The target is ArdA, an antirestriction protein from Lentzea, and the sequence used may cover only one domain of it. Its site combines a helical region with a strand and neighbouring loops, presenting aromatic side chains alongside acidic ones. The binder is a nanobody, numbered sequentially rather than by an antibody scheme.

Target sequence: MGASGWIRYAEYDPDPVVVLNALHAQELAGGEYHWAEPGVPRPASVQELQELYGVHECLPLECTHSVLDIFDIHYGAADVAWAMRPLDEATIQEKFGTLTPTREQFDAVYEADELFCERASGCFTTLYVDGVPATTAVWGVTGD

Starting nanobody: EVQLVESGGGLVQAGGSLRLSCVASGITISYKPIAWYRQPPGNERDWVATINGRDAAYADSVKGRFTVSRDNAKNTLYLQMNSLEPEDTATYYCWDLLNRIWGQGTLVTVSS

A model of the two together, with the target as the first chain:
Amino acid sequence: MGASGWIRYAEYDPDPVVVLNALHAQELAGGEYHWAEPGVPRPASVQELQELYGVHECLPLECTHSVLDIFDIHYGAADVAWAMRPLDEATIQEKFGTLTPTREQFDAVYEADELFCERASGCFTTLYVDGVPATTAVWGVTGD
Amino acid sequence: EVQLVESGGGLVQAGGSLRLSCVASGITISYKPIAWYRQPPGNERDWVATINGRDAAYADSVKGRFTVSRDNAKNTLYLQMNSLEPEDTATYYCWDLLNRIWGQGTLVTVSS
């Protein structure tokens, strides 16, 4: 809660923008994200959420504590606020012992708090079934 | 037509200051996540700063020297750049994270 981590999983796509859009739609449909704006109904779509940003100065600041706080992909090694970055191959090999981690291998390392992202940013990596890309894990730490 | 147009670039001596502007038309950028990137000659675009609502975040290389702000009434994003060094030489772009739109860029050259 608050500055704690969040994690989501989506079907793999080679374009991480597709993954991010799918996770946004999934999160909005599920309605489980933090929503601190009393009297403002939860948006039902990304379009509705974007319209609210233009009207309510507090919405982006209060964070949803979820993947809805990530708006972009950053391909460098540094964490970028409100963006997600891929784990690099060196980190994948170091943390999982393989370049094709399974969901089970990923979960063990994630639950051990060994996959840190900077506050207000996110990270992602591909997970495999029998050596074939299957899912994308996306996780982050909220900014407050 | 939706556009982001940067201006304010130019030639400046090391240690000097510039203020860049990014004017949005066809979309509203009030409170939305909008960023500055820069592309040094012969290099990739690098993240500089993002403003989101009332919060701002900065790349380590510019913290304490650059300040991002916006004027919601003018639909304009600003980048105040102080204590400029030759390494700050780049074309500066604004980027709308939600609509995924780049501006055209404005060139900043910092001479020694």

The structures here are computed rather than measured, so every effect on binding is a prediction.

At the start, the binder's CDR1 meets target Y53, E57 and F71. CDR2 gathers around target W82, and its R54 forms a salt bridge with E57. CDR3 reaches target Q50, Y53, F71 and D72, while framework W47 rests against target V80. Each candidate carries one or more binder mutations and is compared with the working design, the best so far.

Candidate 1. In CDR2, D55 lies against target W82. What does D55F do?

Prediction: It scores about level with the start, which remains the working design. F55 touches target L61 instead of W82. Binder K32 gains target G54, while Y31 loses its hydrogen bond to E57 and L98 loses Y53. These gains and losses may cancel.

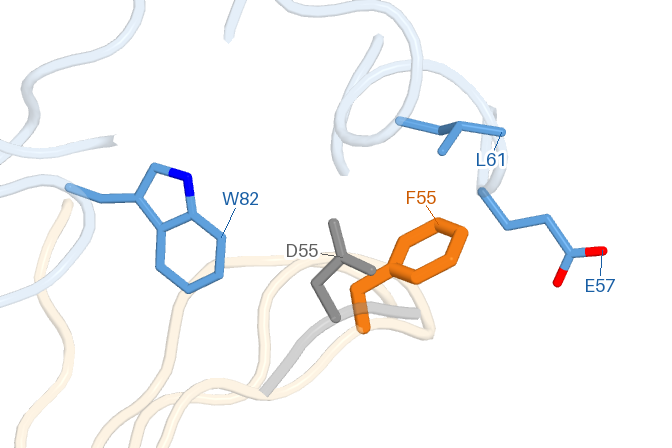
D55F near target E57, L61 and W82, with the old side chain gray, the new one orange and target residues blue. Here and below, any dashes link polar atoms that lie close in one sampled model; the discussion ignores those that don't recur across predictions.

Candidate 2. D55 touches target W82, and L98 in CDR3 touches target Q50, Y53 and F71. How do D55H and L98F fare together?

Prediction: The pair is predicted to improve binding, and both enter the working design. H55 lies against target L61, and F98 keeps leucine's partners. A phenyl ring may fit better beside aromatic Y53 and F71, and histidine removes a negative charge near an acidic surface, but neither mutation can be credited separately.

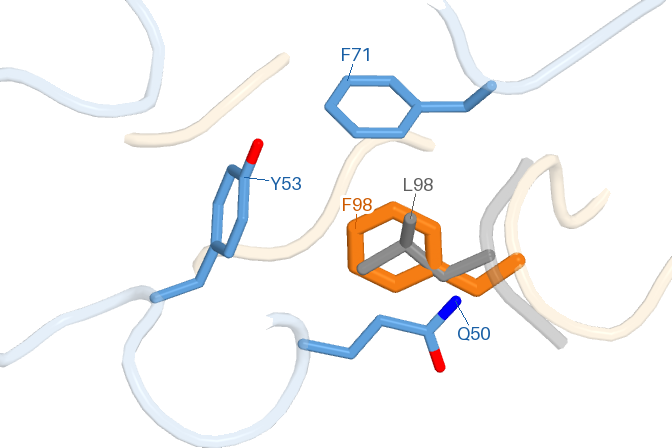
L98F with target Q50, Y53 and F71.

Candidate 3. G53 in CDR2 only grazes target P60. What follows from G53I?

Prediction: The candidate scores far below the working design. I53 reaches target Y53 and L59, and binder H55 picks up W82, so added contact does not ensure a better result. The loop may need glycine's small size or backbone freedom.

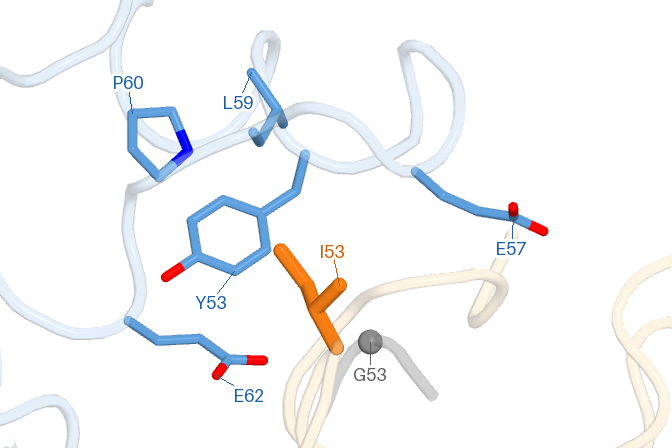
G53I among target Y53, E57, L59, P60 and E62.

Candidate 4. N52 in CDR2 sits against target P60 and W82. What is the effect of N52Q, which lengthens it by one carbon?

Prediction: The mutation is predicted to impair binding. Q52 keeps both partners and adds target Y53 and F71, while binder Y31 loses target G54. The longer amide may crowd this space and shift the neighbouring CDR1.

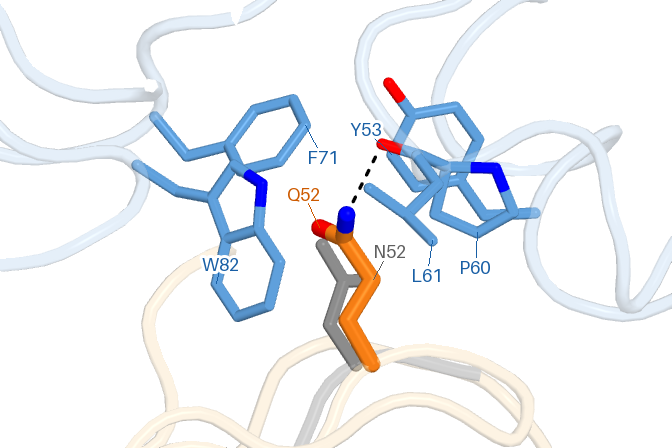
N52Q with target Y53, P60, L61, F71 and W82.

Candidate 5. How does N52I, a branched hydrophobic replacement, fare at this same position beside target P60 and W82?

Prediction: It is predicted to destabilize the complex severely. I52 contacts target Y53, G54, L61, F71 and W82 but leaves P60. Although these surroundings are largely nonpolar, asparagine's particular shape and short polar side chain seem to suit them better.

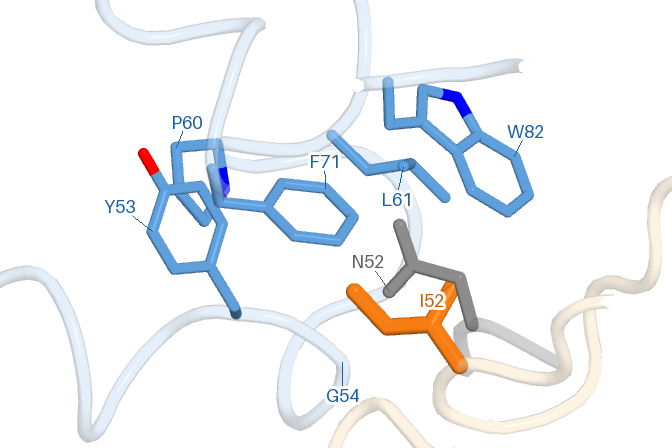
N52I amid target Y53, G54, P60, L61, F71 and W82.

Candidate 6. G53A adds just a methyl group where glycine brushes target P60. How does it compare?

Prediction: It scores far below the working design. A53 makes only faint contact with target E57. Since small and large side chains both do badly, the likely requirement is a backbone shape or close approach that only glycine allows.

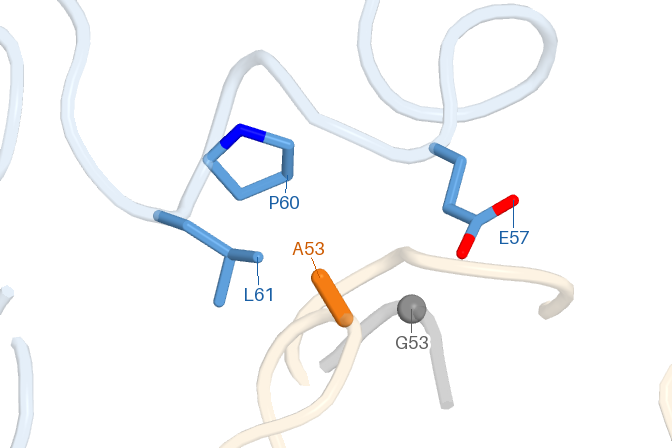
G53A near target E57, P60 and L61.

Candidate 7. Y31 in CDR1 rests against target Y53 and G54. What happens when Y31F removes its hydroxyl?

Prediction: Binding is predicted to stay about the same, and the working design keeps tyrosine. F31 touches target G54 and E57, and binder H55 gains W82. The hydroxyl appears dispensable when the ring remains.

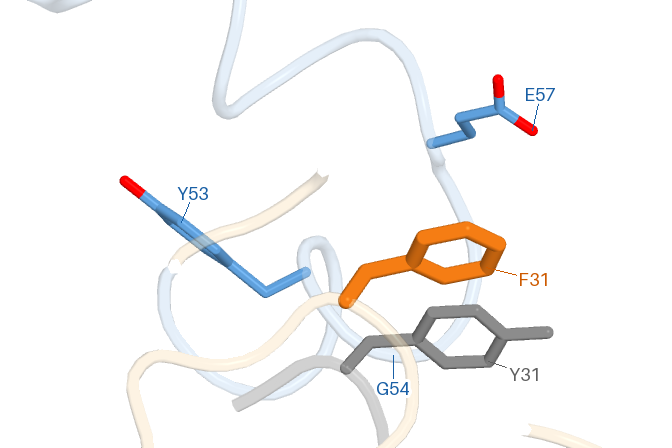
Y31F with target Y53, G54 and E57.

Candidate 8. Y31 touches target Y53 and G54. R100 in CDR3 touches target V17 and hydrogen-bonds to the F71 backbone. What do Y31R and R100P do together?

Prediction: They are predicted to impair binding greatly. R31 forms a salt bridge with target E57, hydrogen-bonds to the G54 backbone and touches P60, while binder H55 gains W82. P100 holds no lasting target contact. Proline cannot donate the bond to F71, a plausible cost, though losing the ring at 31 may also contribute.

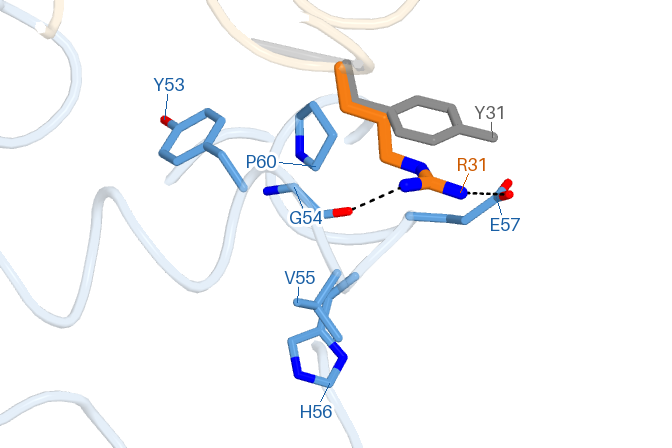
Y31R with target Y53, G54, E57 and P60, the old binder overlaid on the new pose.

Candidate 9. In CDR1, Y31 meets target Y53 and G54, and P33 meets target Y53 and F71. What comes of Y31F with P33G?

Prediction: The pair scores far below the working design, and its placement is too uncertain to assign contacts. Y31F alone changes little, so suspicion falls on P33G. Glycine lacks the ring that both stiffens the backbone and meets the target's aromatics.

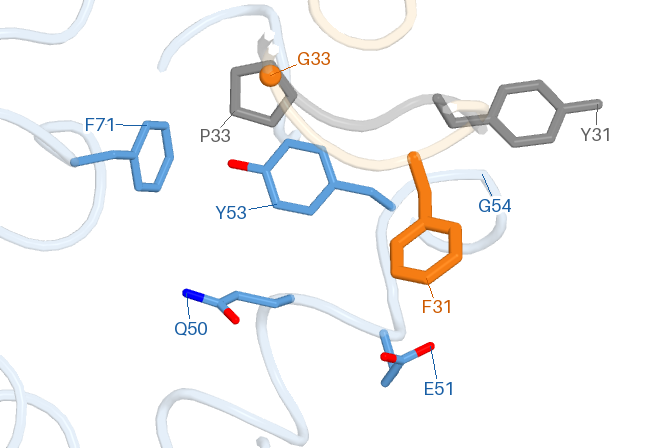
Y31F and P33G overlaid on the earlier pose, with target Q50, Y53, G54 and F71.

Candidate 10. N52 contacts target P60 and W82, while R100 contacts target V17 and bonds to the F71 backbone. How does N52T with R100K perform?

Prediction: A large loss of binding is predicted, with no reliable arrangement of the complex. Threonine stays polar and lysine stays positive, but both alter shape and hydrogen-bonding geometry. Either could be responsible.

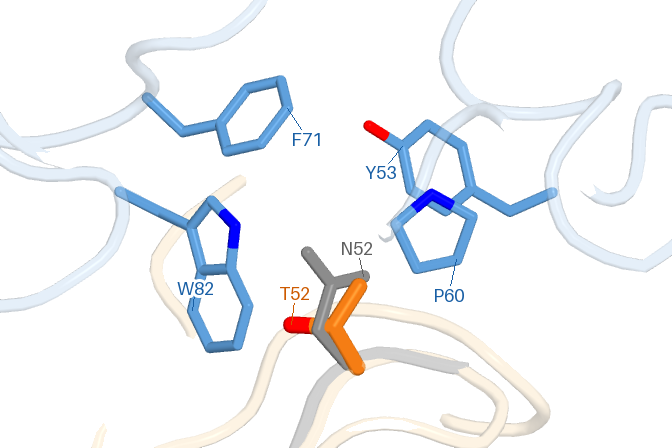
N52T overlaid on the earlier pose, with target Y53, P60, F71 and W82.

Candidate 11. N52 lies against target P60 and W82, and F98 against target Q50, Y53 and F71. What results from N52P with F98L, which restores the original leucine?

Prediction: This candidate scores far below the working design and cannot be positioned with confidence. Leucine is compatible with the starting interface, so proline distorting CDR2 is the likelier cause, although the mutations are not separated.

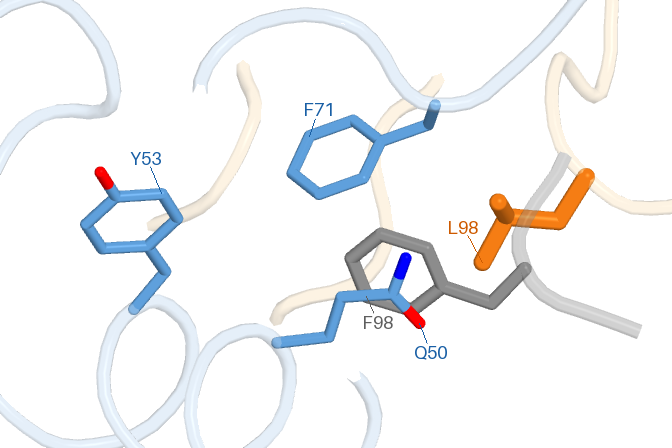
F98L with target Q50, Y53 and F71.

Candidate 12. P33 nestles against target Y53 and F71. What does P33K do there?

Prediction: It is predicted to destabilize the complex greatly, leaving no trustworthy pose. A long, charged side chain probably makes a poor substitute for a compact, rigid ring against aromatic residues.

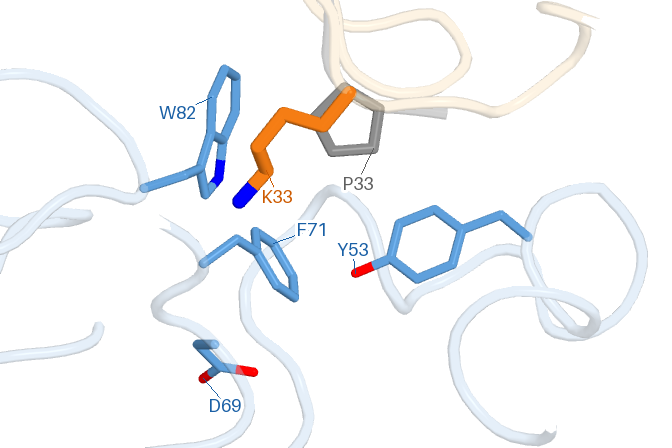
P33K overlaid on the earlier pose, with target Y53, D69, F71 and W82.

Candidate 13. R100 touches target V17 and donates a hydrogen bond to the F71 backbone. How does R100Y fare?

Prediction: Tyrosine scores far below arginine, and the binder's position becomes uncertain. Its long, rigid ring may not fit while keeping the backbone bond, but there are no dependable contacts to confirm this.

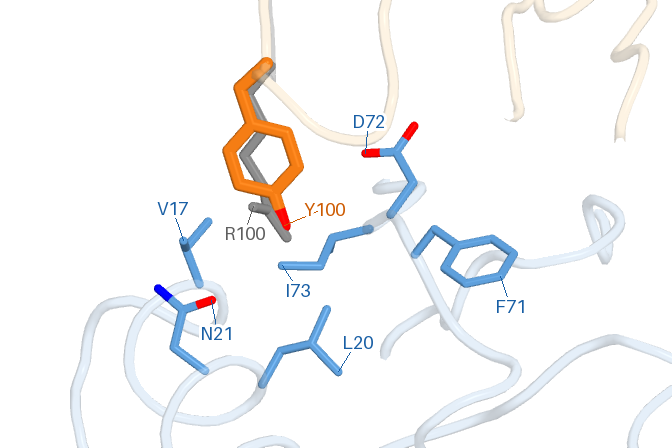
R100Y near target V17, L20, N21, F71, D72 and I73.

Candidate 14. With R100 again touching target V17 and bonded to the F71 backbone, what is the effect of R100H?

Prediction: Histidine is predicted to stabilize the complex and joins the working design. H100 keeps the hydrogen bond to F71 and gives up V17, while binder H55 gains W82. That gain also appears in poorer candidates, so it is a weak explanation. More likely, a compact ring supplies the bond with less flexibility than arginine and less bulk than tyrosine.

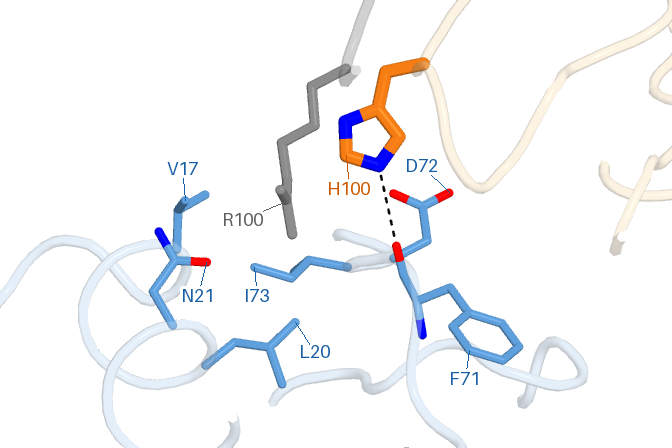
R100H near target V17, L20, N21, F71, D72 and I73.

Candidate 15. P33 now touches target F71, and F98 touches target Q50, Y53 and F71. What happens with the larger rings of P33Y and F98W?

Prediction: Together they are predicted to impair binding severely, and no credible pose emerges. Both positions face F71, so enlarging them may overcrowd the same patch. Their individual effects are unknown.

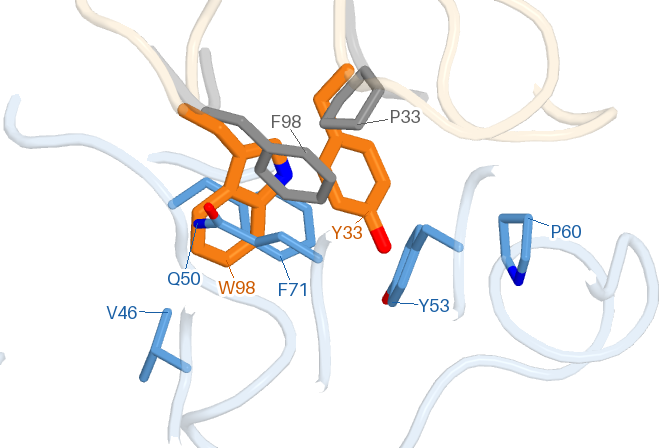
F98W and P33Y overlaid on the earlier pose, with target V46, Q50, Y53, P60 and F71.

Candidate 16. Y31 now lies against target G54 and E57, and N52 against target W82. How do Y31F and N52A compare?

Prediction: The combination scores far below the working design. F31 touches target V55 and E57, and A52 still reaches W82, but binder A57 loses W82. Y31F is roughly neutral on the previous working design, which points to N52A. Asparagine's amide may help hold CDR2 in shape.

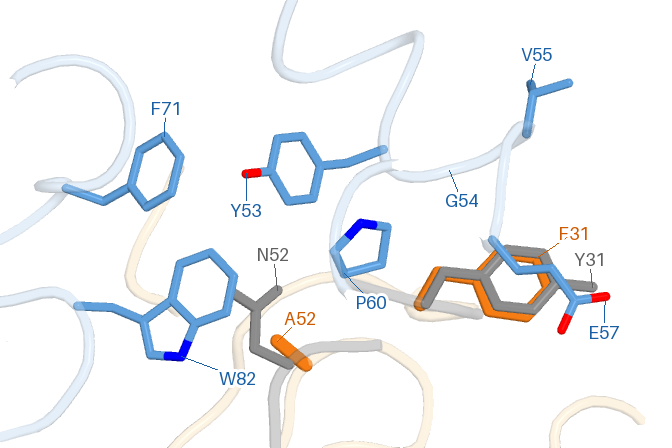
Y31F and N52A with target Y53, G54, V55, E57, P60, F71 and W82.

Candidate 17. T50 in CDR2 presses against target W82. What does removing its side chain through T50G do?

Prediction: The mutation is predicted to impair binding and is not kept. G50 scarcely reaches W82. Binder L97 gains that tryptophan, but binder A57 loses it and K32 loses target G54. Threonine probably fills space beside the indole ring that its neighbours cannot fully cover.

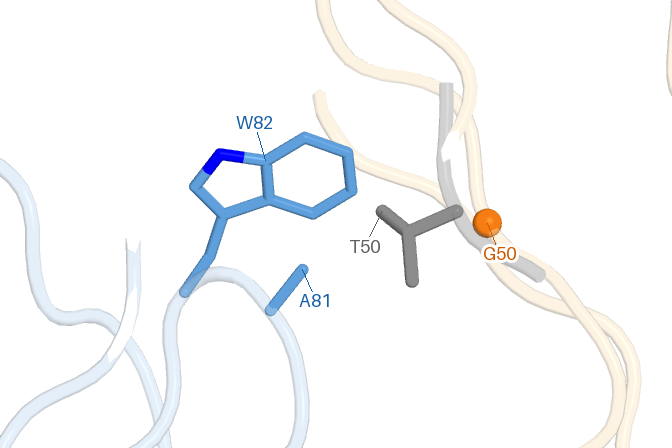
T50G with target A81 and W82.

The best design overall is candidate 14, carrying D55H, L98F and R100H. It scores far above the start, and its interface is modelled with confidence.

Final nanobody: EVQLVESGGGLVQAGGSLRLSCVASGITISYKPIAWYRQPPGNERDWVATINGRHAAYADSVKGRFTVSRDNAKNTLYLQMNSLEPEDTATYYCWDLFNHIWGQGTLVTVSS

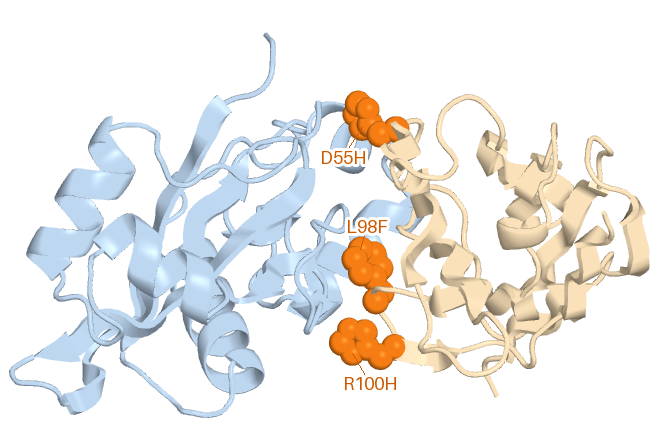
The final complex, with the target pale blue, the binder pale orange and side chains that differ from the start as orange spheres.

Against this target, the predictions favor a close fit around two aromatic patches. At target Y53 and F71, they favor a compact proline at binder 33 and a phenylalanine at 98, with L97 also covering F71. Around target W82, they favor threonine at 50, asparagine at 52 and glycine at 53 in the same loop, with A57 completing the contact. Binder H55 spans target L61, W82 and D144 and hydrogen-bonds to the L61 backbone, although its benefit is seen only together with F98.

Among polar contacts, the predictions favor histidine at binder 100 as a compact donor to the target's F71 backbone. Position 31 accepts tyrosine or phenylalanine beside target G54 and E57. The binder's R54 salt bridge to E57, W95 hydrogen bond to D72 and W47 contact with V80 appear in both the starting and final designs, but are never tested by mutation.

The predictions argue against adding a side chain at 53, replacing N52 or P33, stripping T50, or placing tyrosine at 100. They favor preserving the fit of these loops over simply reaching more target residues.